Engineer: The starting design is an 86-residue minibinder against a bacterial addiction module antidote protein of the HigA family.

Target: MTERRKPVHPGNVIKEDILVPLGLTVTKAAVDLGVSRKSLSELINEKASLSPDMATRIAKATKTSPESWLNMQSKLDLWTSEQKDITVIPFPVYSESVHDIKEG

Starting design: MKEEVRKAVEEAKATEDNFEKVEIQEEIIKKIPIKFFPYVISVKLLLYEAWDAEAKNVKYLRHGEELDADEQINTAISLLEEIAAQ

Backbone model:
Amino acid sequence: MTERRKPVHPGNVIKEDILVPLGLTVTKAAVDLGVSRKSLSELINEKASLSPDMATRIAKATKTSPESWLNMQSKLDLWTSEQKDITVIPFPVYSESVHDIKEG
Amino acid sequence: MKEEVRKAVEEAKATEDNFEKVEIQEEIIKKIPIKFFPYVISVKLLLYEAWDAEAKNVKYLRHGEELDADEQINTAISLLEEIAAQ
Repeated sequence: MTERRKPVHPGNVIKEDILVPLGLTVTKAAVDLGVSRKSLSELINEKASLSPDMATRIAKATKTSPESWLNMQSKLDLWTSEQKDITVIPFPVYSESVHDIKEG
Repeated sequence: MKEEVRKAVEEAKATEDNFEKVEIQEEIIKKIPIKFFPYVISVKLLLYEAWDAEAKNVKYLRHGEELDADEQINTAISLLEEIAAQ
């Protein structure tokens, strides 16, 4: 049986696996990334999600793939959404044949 | 440190289970000095994706290319080999 790992917050990875080991303050890192200190602080304290713009900046600064950072955020977002008590009414099906359902 | 990394790489290559390959590499990167930081962070990201790719049988985009778990693991191993060659 395949074990599913808890998704990590990209902000925690940035803080614990980049900033702390390199001895970078939030202020210095924000300057180097070209972002406000507030934006970076909110991200690394897990108060904000990783944006595509910030993912690009982090990827360039670390010579990593921006897709890796965005994938990490997407997995976390889905996990978080799945924990919510969401009630929906399923879309109606006009027949049991899937050829009547055409969408992208 | 280099000998430990080479030994971990050999162990990871010899193991057939991709989850074990990831675990071996996750353990060795804890022992790598900070001067190799760019390699370490890249390996960590590859291993996060490889575990999920293996568990879900999916591919993830990296630098414009879709990689499966095998490819991500082998890329991580190559980065560890570069560390050991320093």

How does it sit?

Analyst: Mainly on its third helix. Binder F37, I41, L45 and Y48 cover a largely nonpolar target surface that includes V13, I18, L22, W69 and M72. Binder K44 forms a salt bridge with target D17, while binder residues 60 to 63 run past target S65, E67 and N71. All structures and effects here come from comparing computed models, with nothing measured.

Engineer: What happens with R62L? The binder's strand arginine only grazes target S65 and E67.

Analyst: It is predicted to impair binding, and the candidate has no reliable placement. The positive charge may matter near target E67 even without close contact.

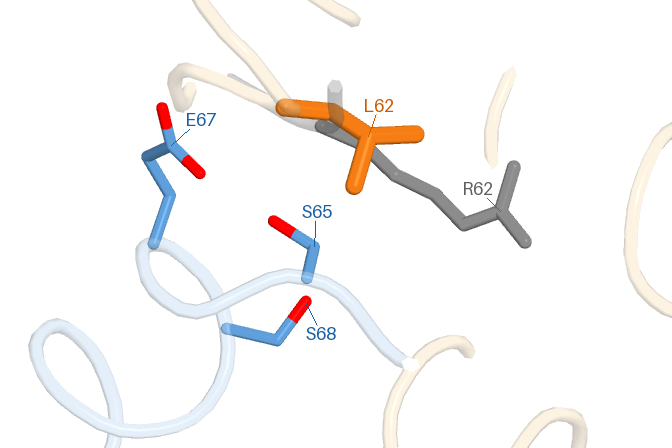
R62L beside target S65, E67 and S68, with the old side chain gray, the new one orange and target residues blue. Only one of the repeated predictions is pictured each time, with dashes for its possible hydrogen bonds; the text goes by what most predictions agree on, which may be fewer bonds.

Engineer: And F19T, where the binder's second helix rests against target T2?

Analyst: Predicted binding is impaired. The model cannot settle on a pose, so lost aromatic packing is only a possible explanation.

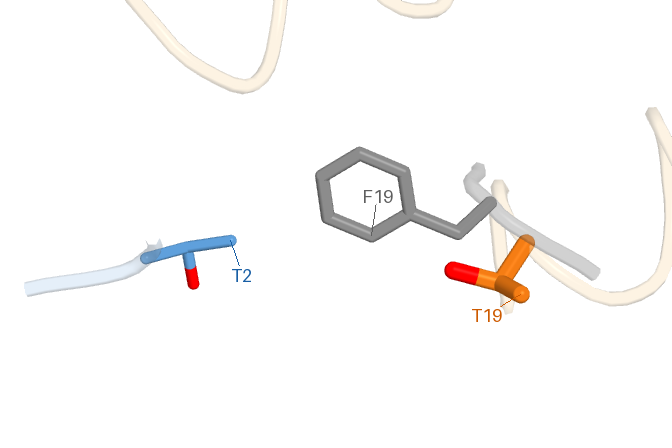
F19T with target T2.

Engineer: V22I enlarges a residue on that helix with no consistent target contact. Does it register?

Analyst: Binding is predicted to stay about the same. Binder E49 gains a hydrogen bond to target N71, but isoleucine itself finds no partner. Valine stays.

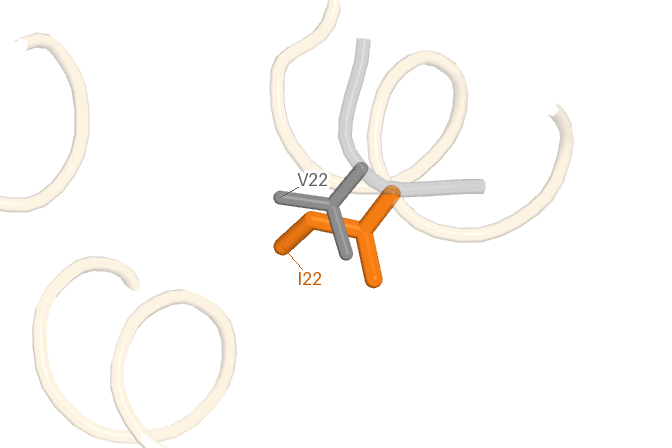
V22I, with no target residue near enough to draw.

Engineer: Binder W51, on the third helix, lies against target R5 and hydrogen-bonds to the target's E3 backbone. What about W51E?

Analyst: Little change in binding is expected. Those contacts disappear, as does the salt bridge from binder E26 to target R5, suggesting that this patch contributes little. The swap isn't kept.

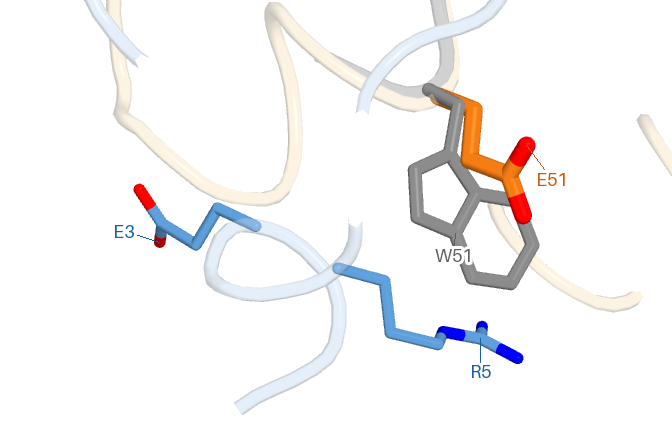
W51E with target E3 and R5.

Engineer: A55E adds a charge one turn along, where alanine has no regular partner. What follows?

Analyst: Modelled binding is essentially unchanged, so alanine remains. Glutamate reaches target R4, though without forming a salt bridge.

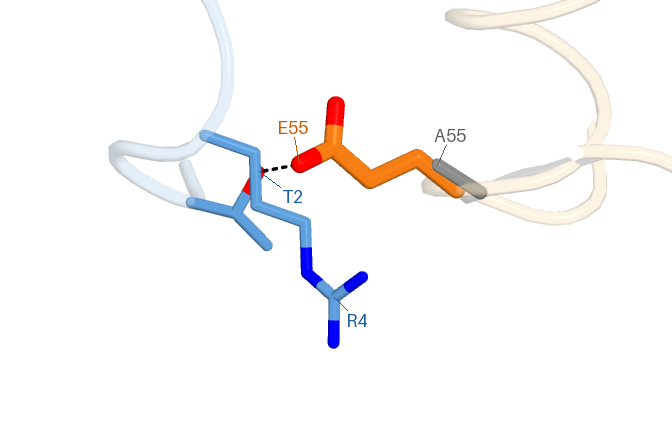
A55E with target T2 and R4.

Engineer: How does K44H fare, replacing the third-helix lysine paired with target D17?

Analyst: It is predicted to impair binding severely, leaving no trustworthy pose. Histidine is shorter and mostly uncharged, so it probably cannot sustain the salt bridge.

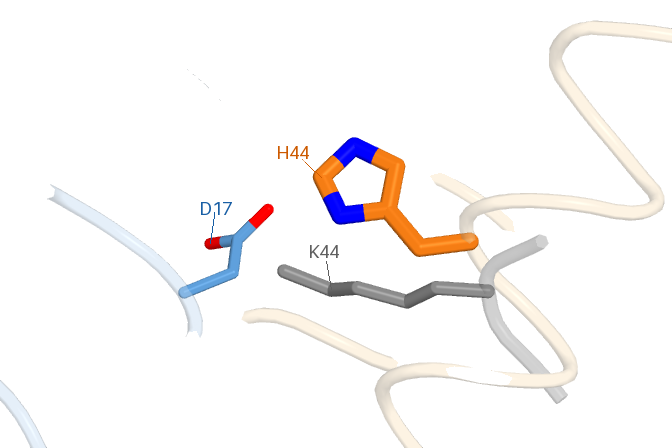
K44H with target D17.

Engineer: Binder H63, in a loop, touches target S65 and makes a backbone hydrogen bond to it. What does H63M do?

Analyst: The swap impairs computed binding, and the placement becomes uncertain. Methionine has the same backbone groups, so the ring's shape or polarity may be what counts.

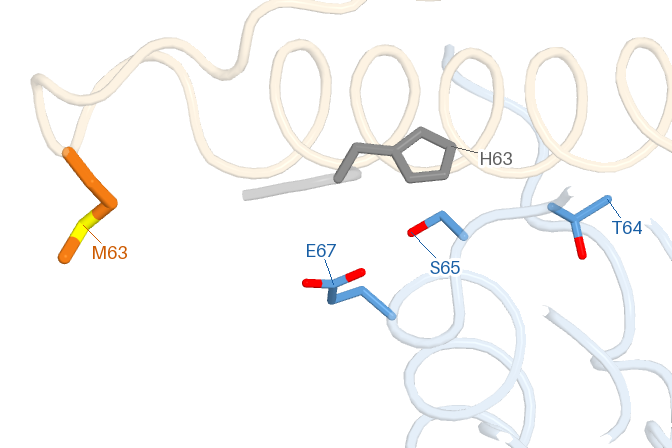
H63M laid onto the earlier design's pose, with target T64, S65 and E67.

Engineer: And I34M, in the binder loop that leans on target P21 and L22?

Analyst: The prediction is about level. Methionine covers the same pair, apparently serving as an equivalent nonpolar side chain. The starting sequence is still the working design.

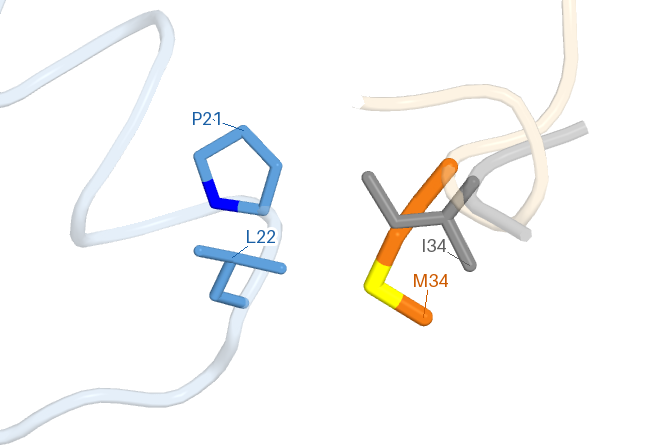
I34M with target P21 and L22.

Engineer: Binder S42, on the third helix, just brushes target K63 and T64. What comes of S42N?

Analyst: It is predicted to improve binding and enters the working design. Asparagine hydrogen-bonds to the target's K63 backbone and sits against T64, while binder E49 gains a hydrogen bond to target N71. The longer amide probably spans a gap that serine cannot.

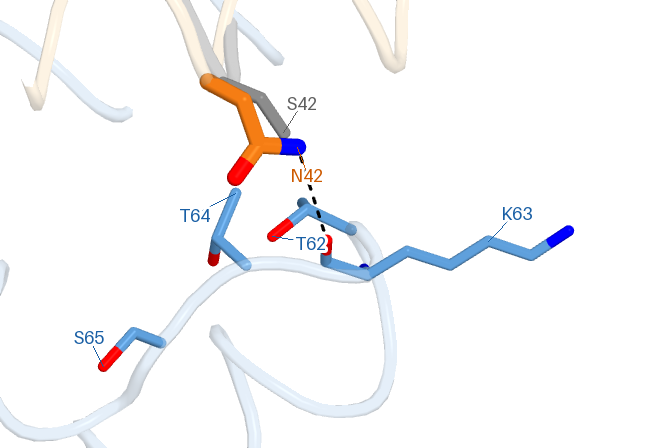
S42N with target T62, K63, T64 and S65.

Engineer: P38Y changes a proline early in that helix with no lasting target contact. How does it compare?

Analyst: Predicted binding improves, and Y38 is carried forward alongside N42. The ring lies against target T62 and K63, added packing that seems to outweigh binder Y48 losing touch with target M72.

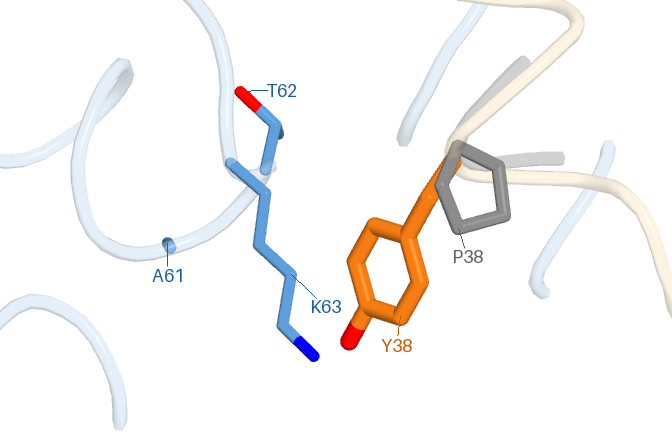
P38Y with target A61, T62 and K63.

Engineer: Binder R62 now skims target S65, E67 and S68. What about R62Q?

Analyst: This candidate is expected to impair binding greatly. Glutamine holds no steady contact, binder N42 loses its packing with target T64, and binder E49 and Y60 let go of target N71. Polarity without charge appears insufficient here.

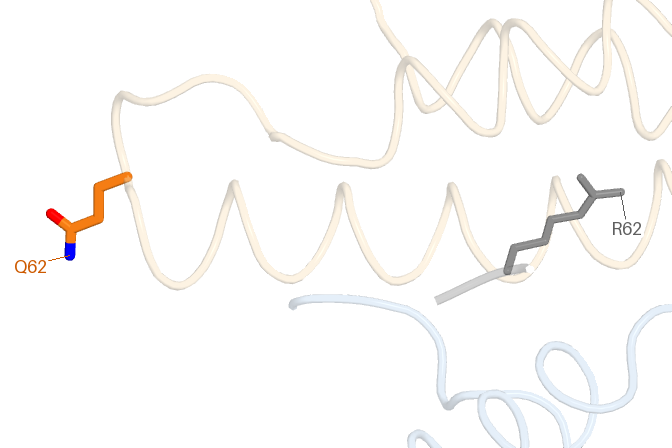
R62Q, with the old binder laid onto the new pose and no target residue within drawing range.

Engineer: Binder I41 nestles against target I18 and T64 from the third helix. What is the effect of I41Y?

Analyst: Computed binding is heavily impaired, with no dependable pose. A bulky ring with a polar tip probably doesn't fit the space isoleucine fills.

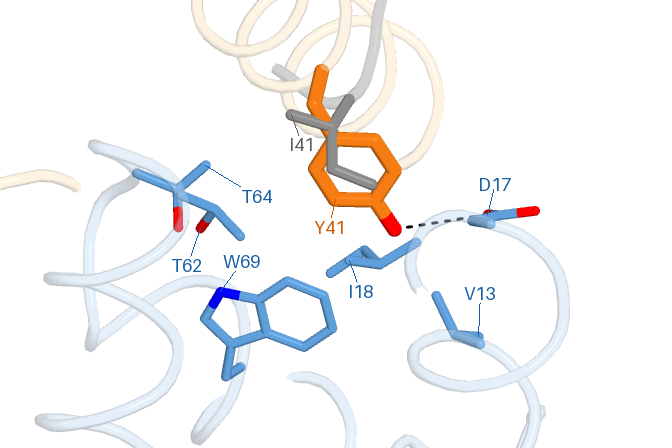
I41Y with target V13, D17, I18, T62, T64 and W69.

Engineer: And N42G, removing the side chain that meets target T64 and the K63 backbone?

Analyst: It sharply impairs predicted binding. Both contacts vanish, and binder F19 leaves target T2, although binder Y48 regains target M72. This supports the value of the amide's reach, and glycine may also loosen the helix.

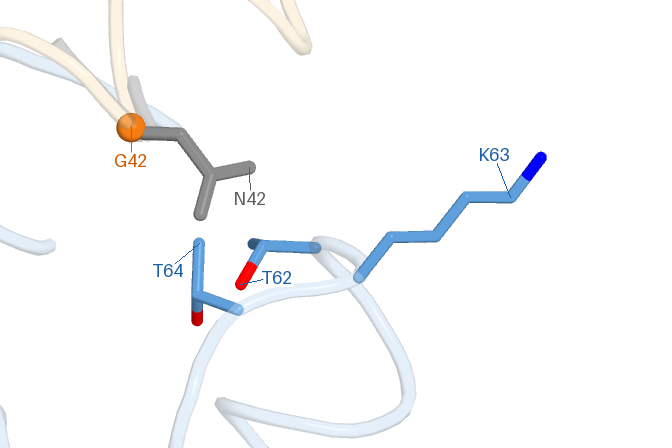
N42G with target T62, K63 and T64.

Engineer: Binder F37, on the same helix, spans target I18, L22 and T62. How does F37L do?

Analyst: The model has it impairing binding substantially. Leucine retains only target L22, while binder I34 and Y38 lose target L22 and K63 respectively. Some packing appears elsewhere, but the smaller side chain seems unable to bridge this patch.

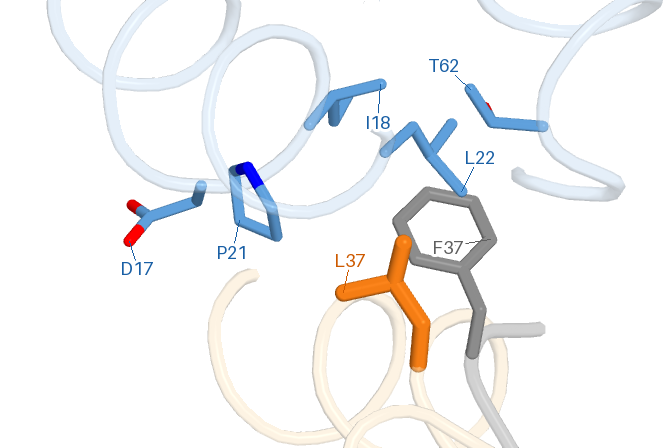
F37L with target D17, I18, P21, L22 and T62.

Engineer: What if R62M replaces the arginine lying loosely by target S65, E67 and S68?

Analyst: Binding is predicted to be strongly impaired. Methionine finds no stable partner, and the same contacts with target T64 and N71 go as with glutamine. Leucine, glutamine and methionine all lack positive charge, the likeliest common cause.

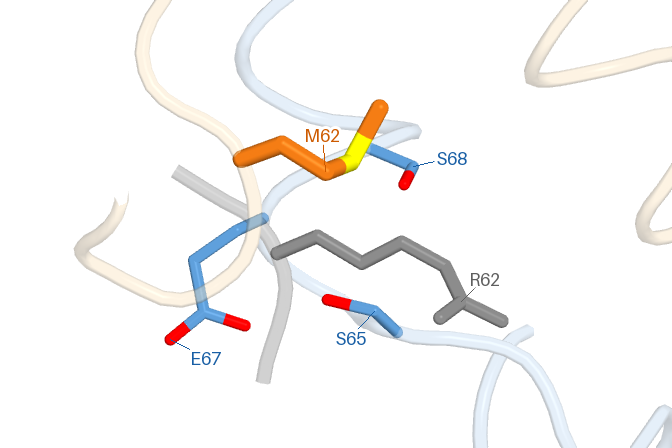
R62M with target S65, E67 and S68.

Engineer: Binder E49, on the third helix, hydrogen-bonds to target S68 and N71. What does shortening it with E49D do?

Analyst: It improves modelled binding and joins the working design. Aspartate gives up target S68, keeps the bond to N71 and forms a salt bridge with K75. Binder Y48 gains target M72 and a backbone hydrogen bond to K75, though binder F19 loses target T2. The shorter acid probably positions its charge better.

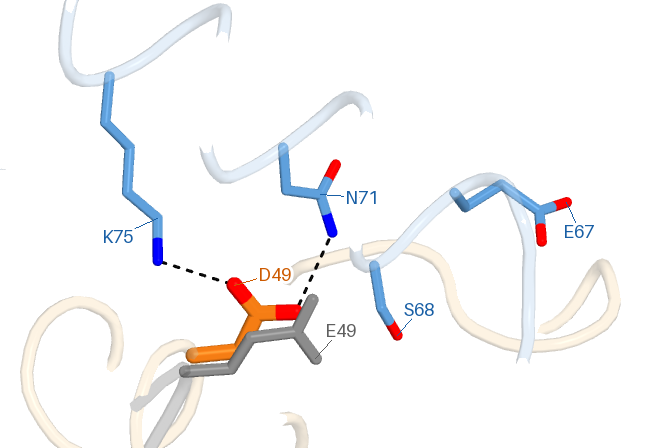
E49D with target E67, S68, N71 and K75.

Engineer: Y38F takes the hydroxyl off the ring covering target T62 and K63. Does that matter?

Analyst: Hardly, for predicted binding. Phenylalanine touches both residues too, suggesting that the ring does the work. Tyrosine is retained.

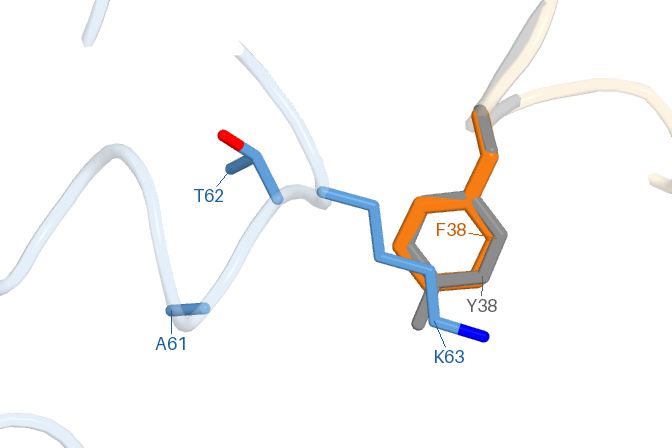
Y38F with target A61, T62 and K63.

Engineer: Binder Y48, on the third helix, contacts target V8, V13 and M72, with a backbone bond to K75. What about Y48L?

Analyst: Expected binding holds roughly steady. Leucine loses only target V13, so a smaller nonpolar group seems adequate. The working design keeps Y48.

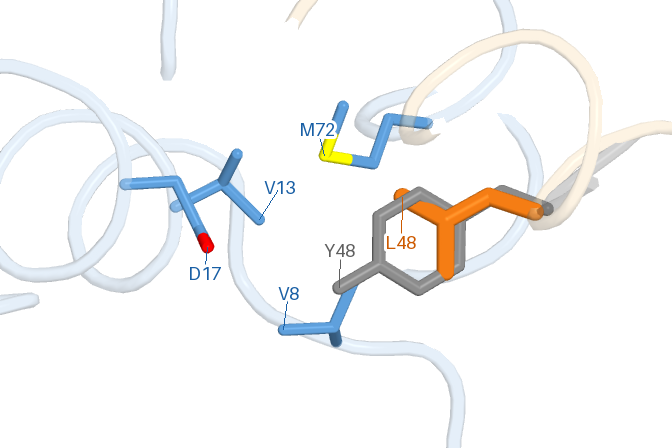
Y48L with target V8, V13, D17 and M72.

Engineer: Binder L61, on the strand, rests on target E67 and makes a backbone hydrogen bond to target N71. And L61E?

Analyst: That is predicted to impair binding. Glutamate still touches target E67, probably repelling it, and the backbone bond is lost. Binder D49 also trades packing against target N71 for a hydrogen bond to target S68.

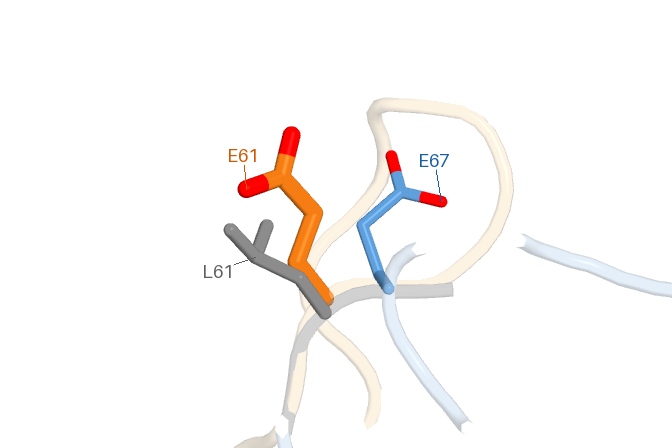
L61E with target E67.

Engineer: Which candidate is best overall?

Analyst: S42N+P38Y+E49D, which is predicted to improve binding greatly over the start and has a confidently modelled interface.

Its sequence: MKEEVRKAVEEAKATEDNFEKVEIQEEIIKKIPIKFFYYVINVKLLLYDAWDAEAKNVKYLRHGEELDADEQINTAISLLEEIAAQ

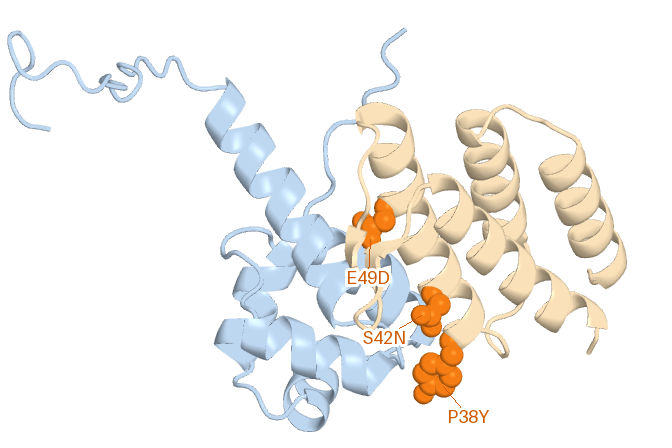
The whole final complex, with the target pale blue, the binder pale orange and the side chains of S42N+P38Y+E49D as orange spheres.

Engineer: So what does this target want from a binder?

Analyst: The predictions favor a helix with well-fitted nonpolar side chains: binder F37 across target I18, L22 and T62, a compact I41 beside it, and an aromatic ring at 38 against target T62 and K63. Binder L45 also sits in this core, though no swap tests it.

Around the core, they favor polar groups of suitable length, with binder N42 reaching the target's K63 backbone, binder K44 pairing with target D17, and binder D49 meeting target N71 and K75. They also favor keeping the binder's F19, H63 and positively charged R62, despite their modest contacts. Binder positions 22, 34, 48, 51 and 55 tolerate the swaps tried.

On the binder, the predictions argue against shrinking 37, putting a bulky ring at 41, stripping the side chain from 42, removing the charge at 44 or 62, and placing an acid at 61 next to target E67.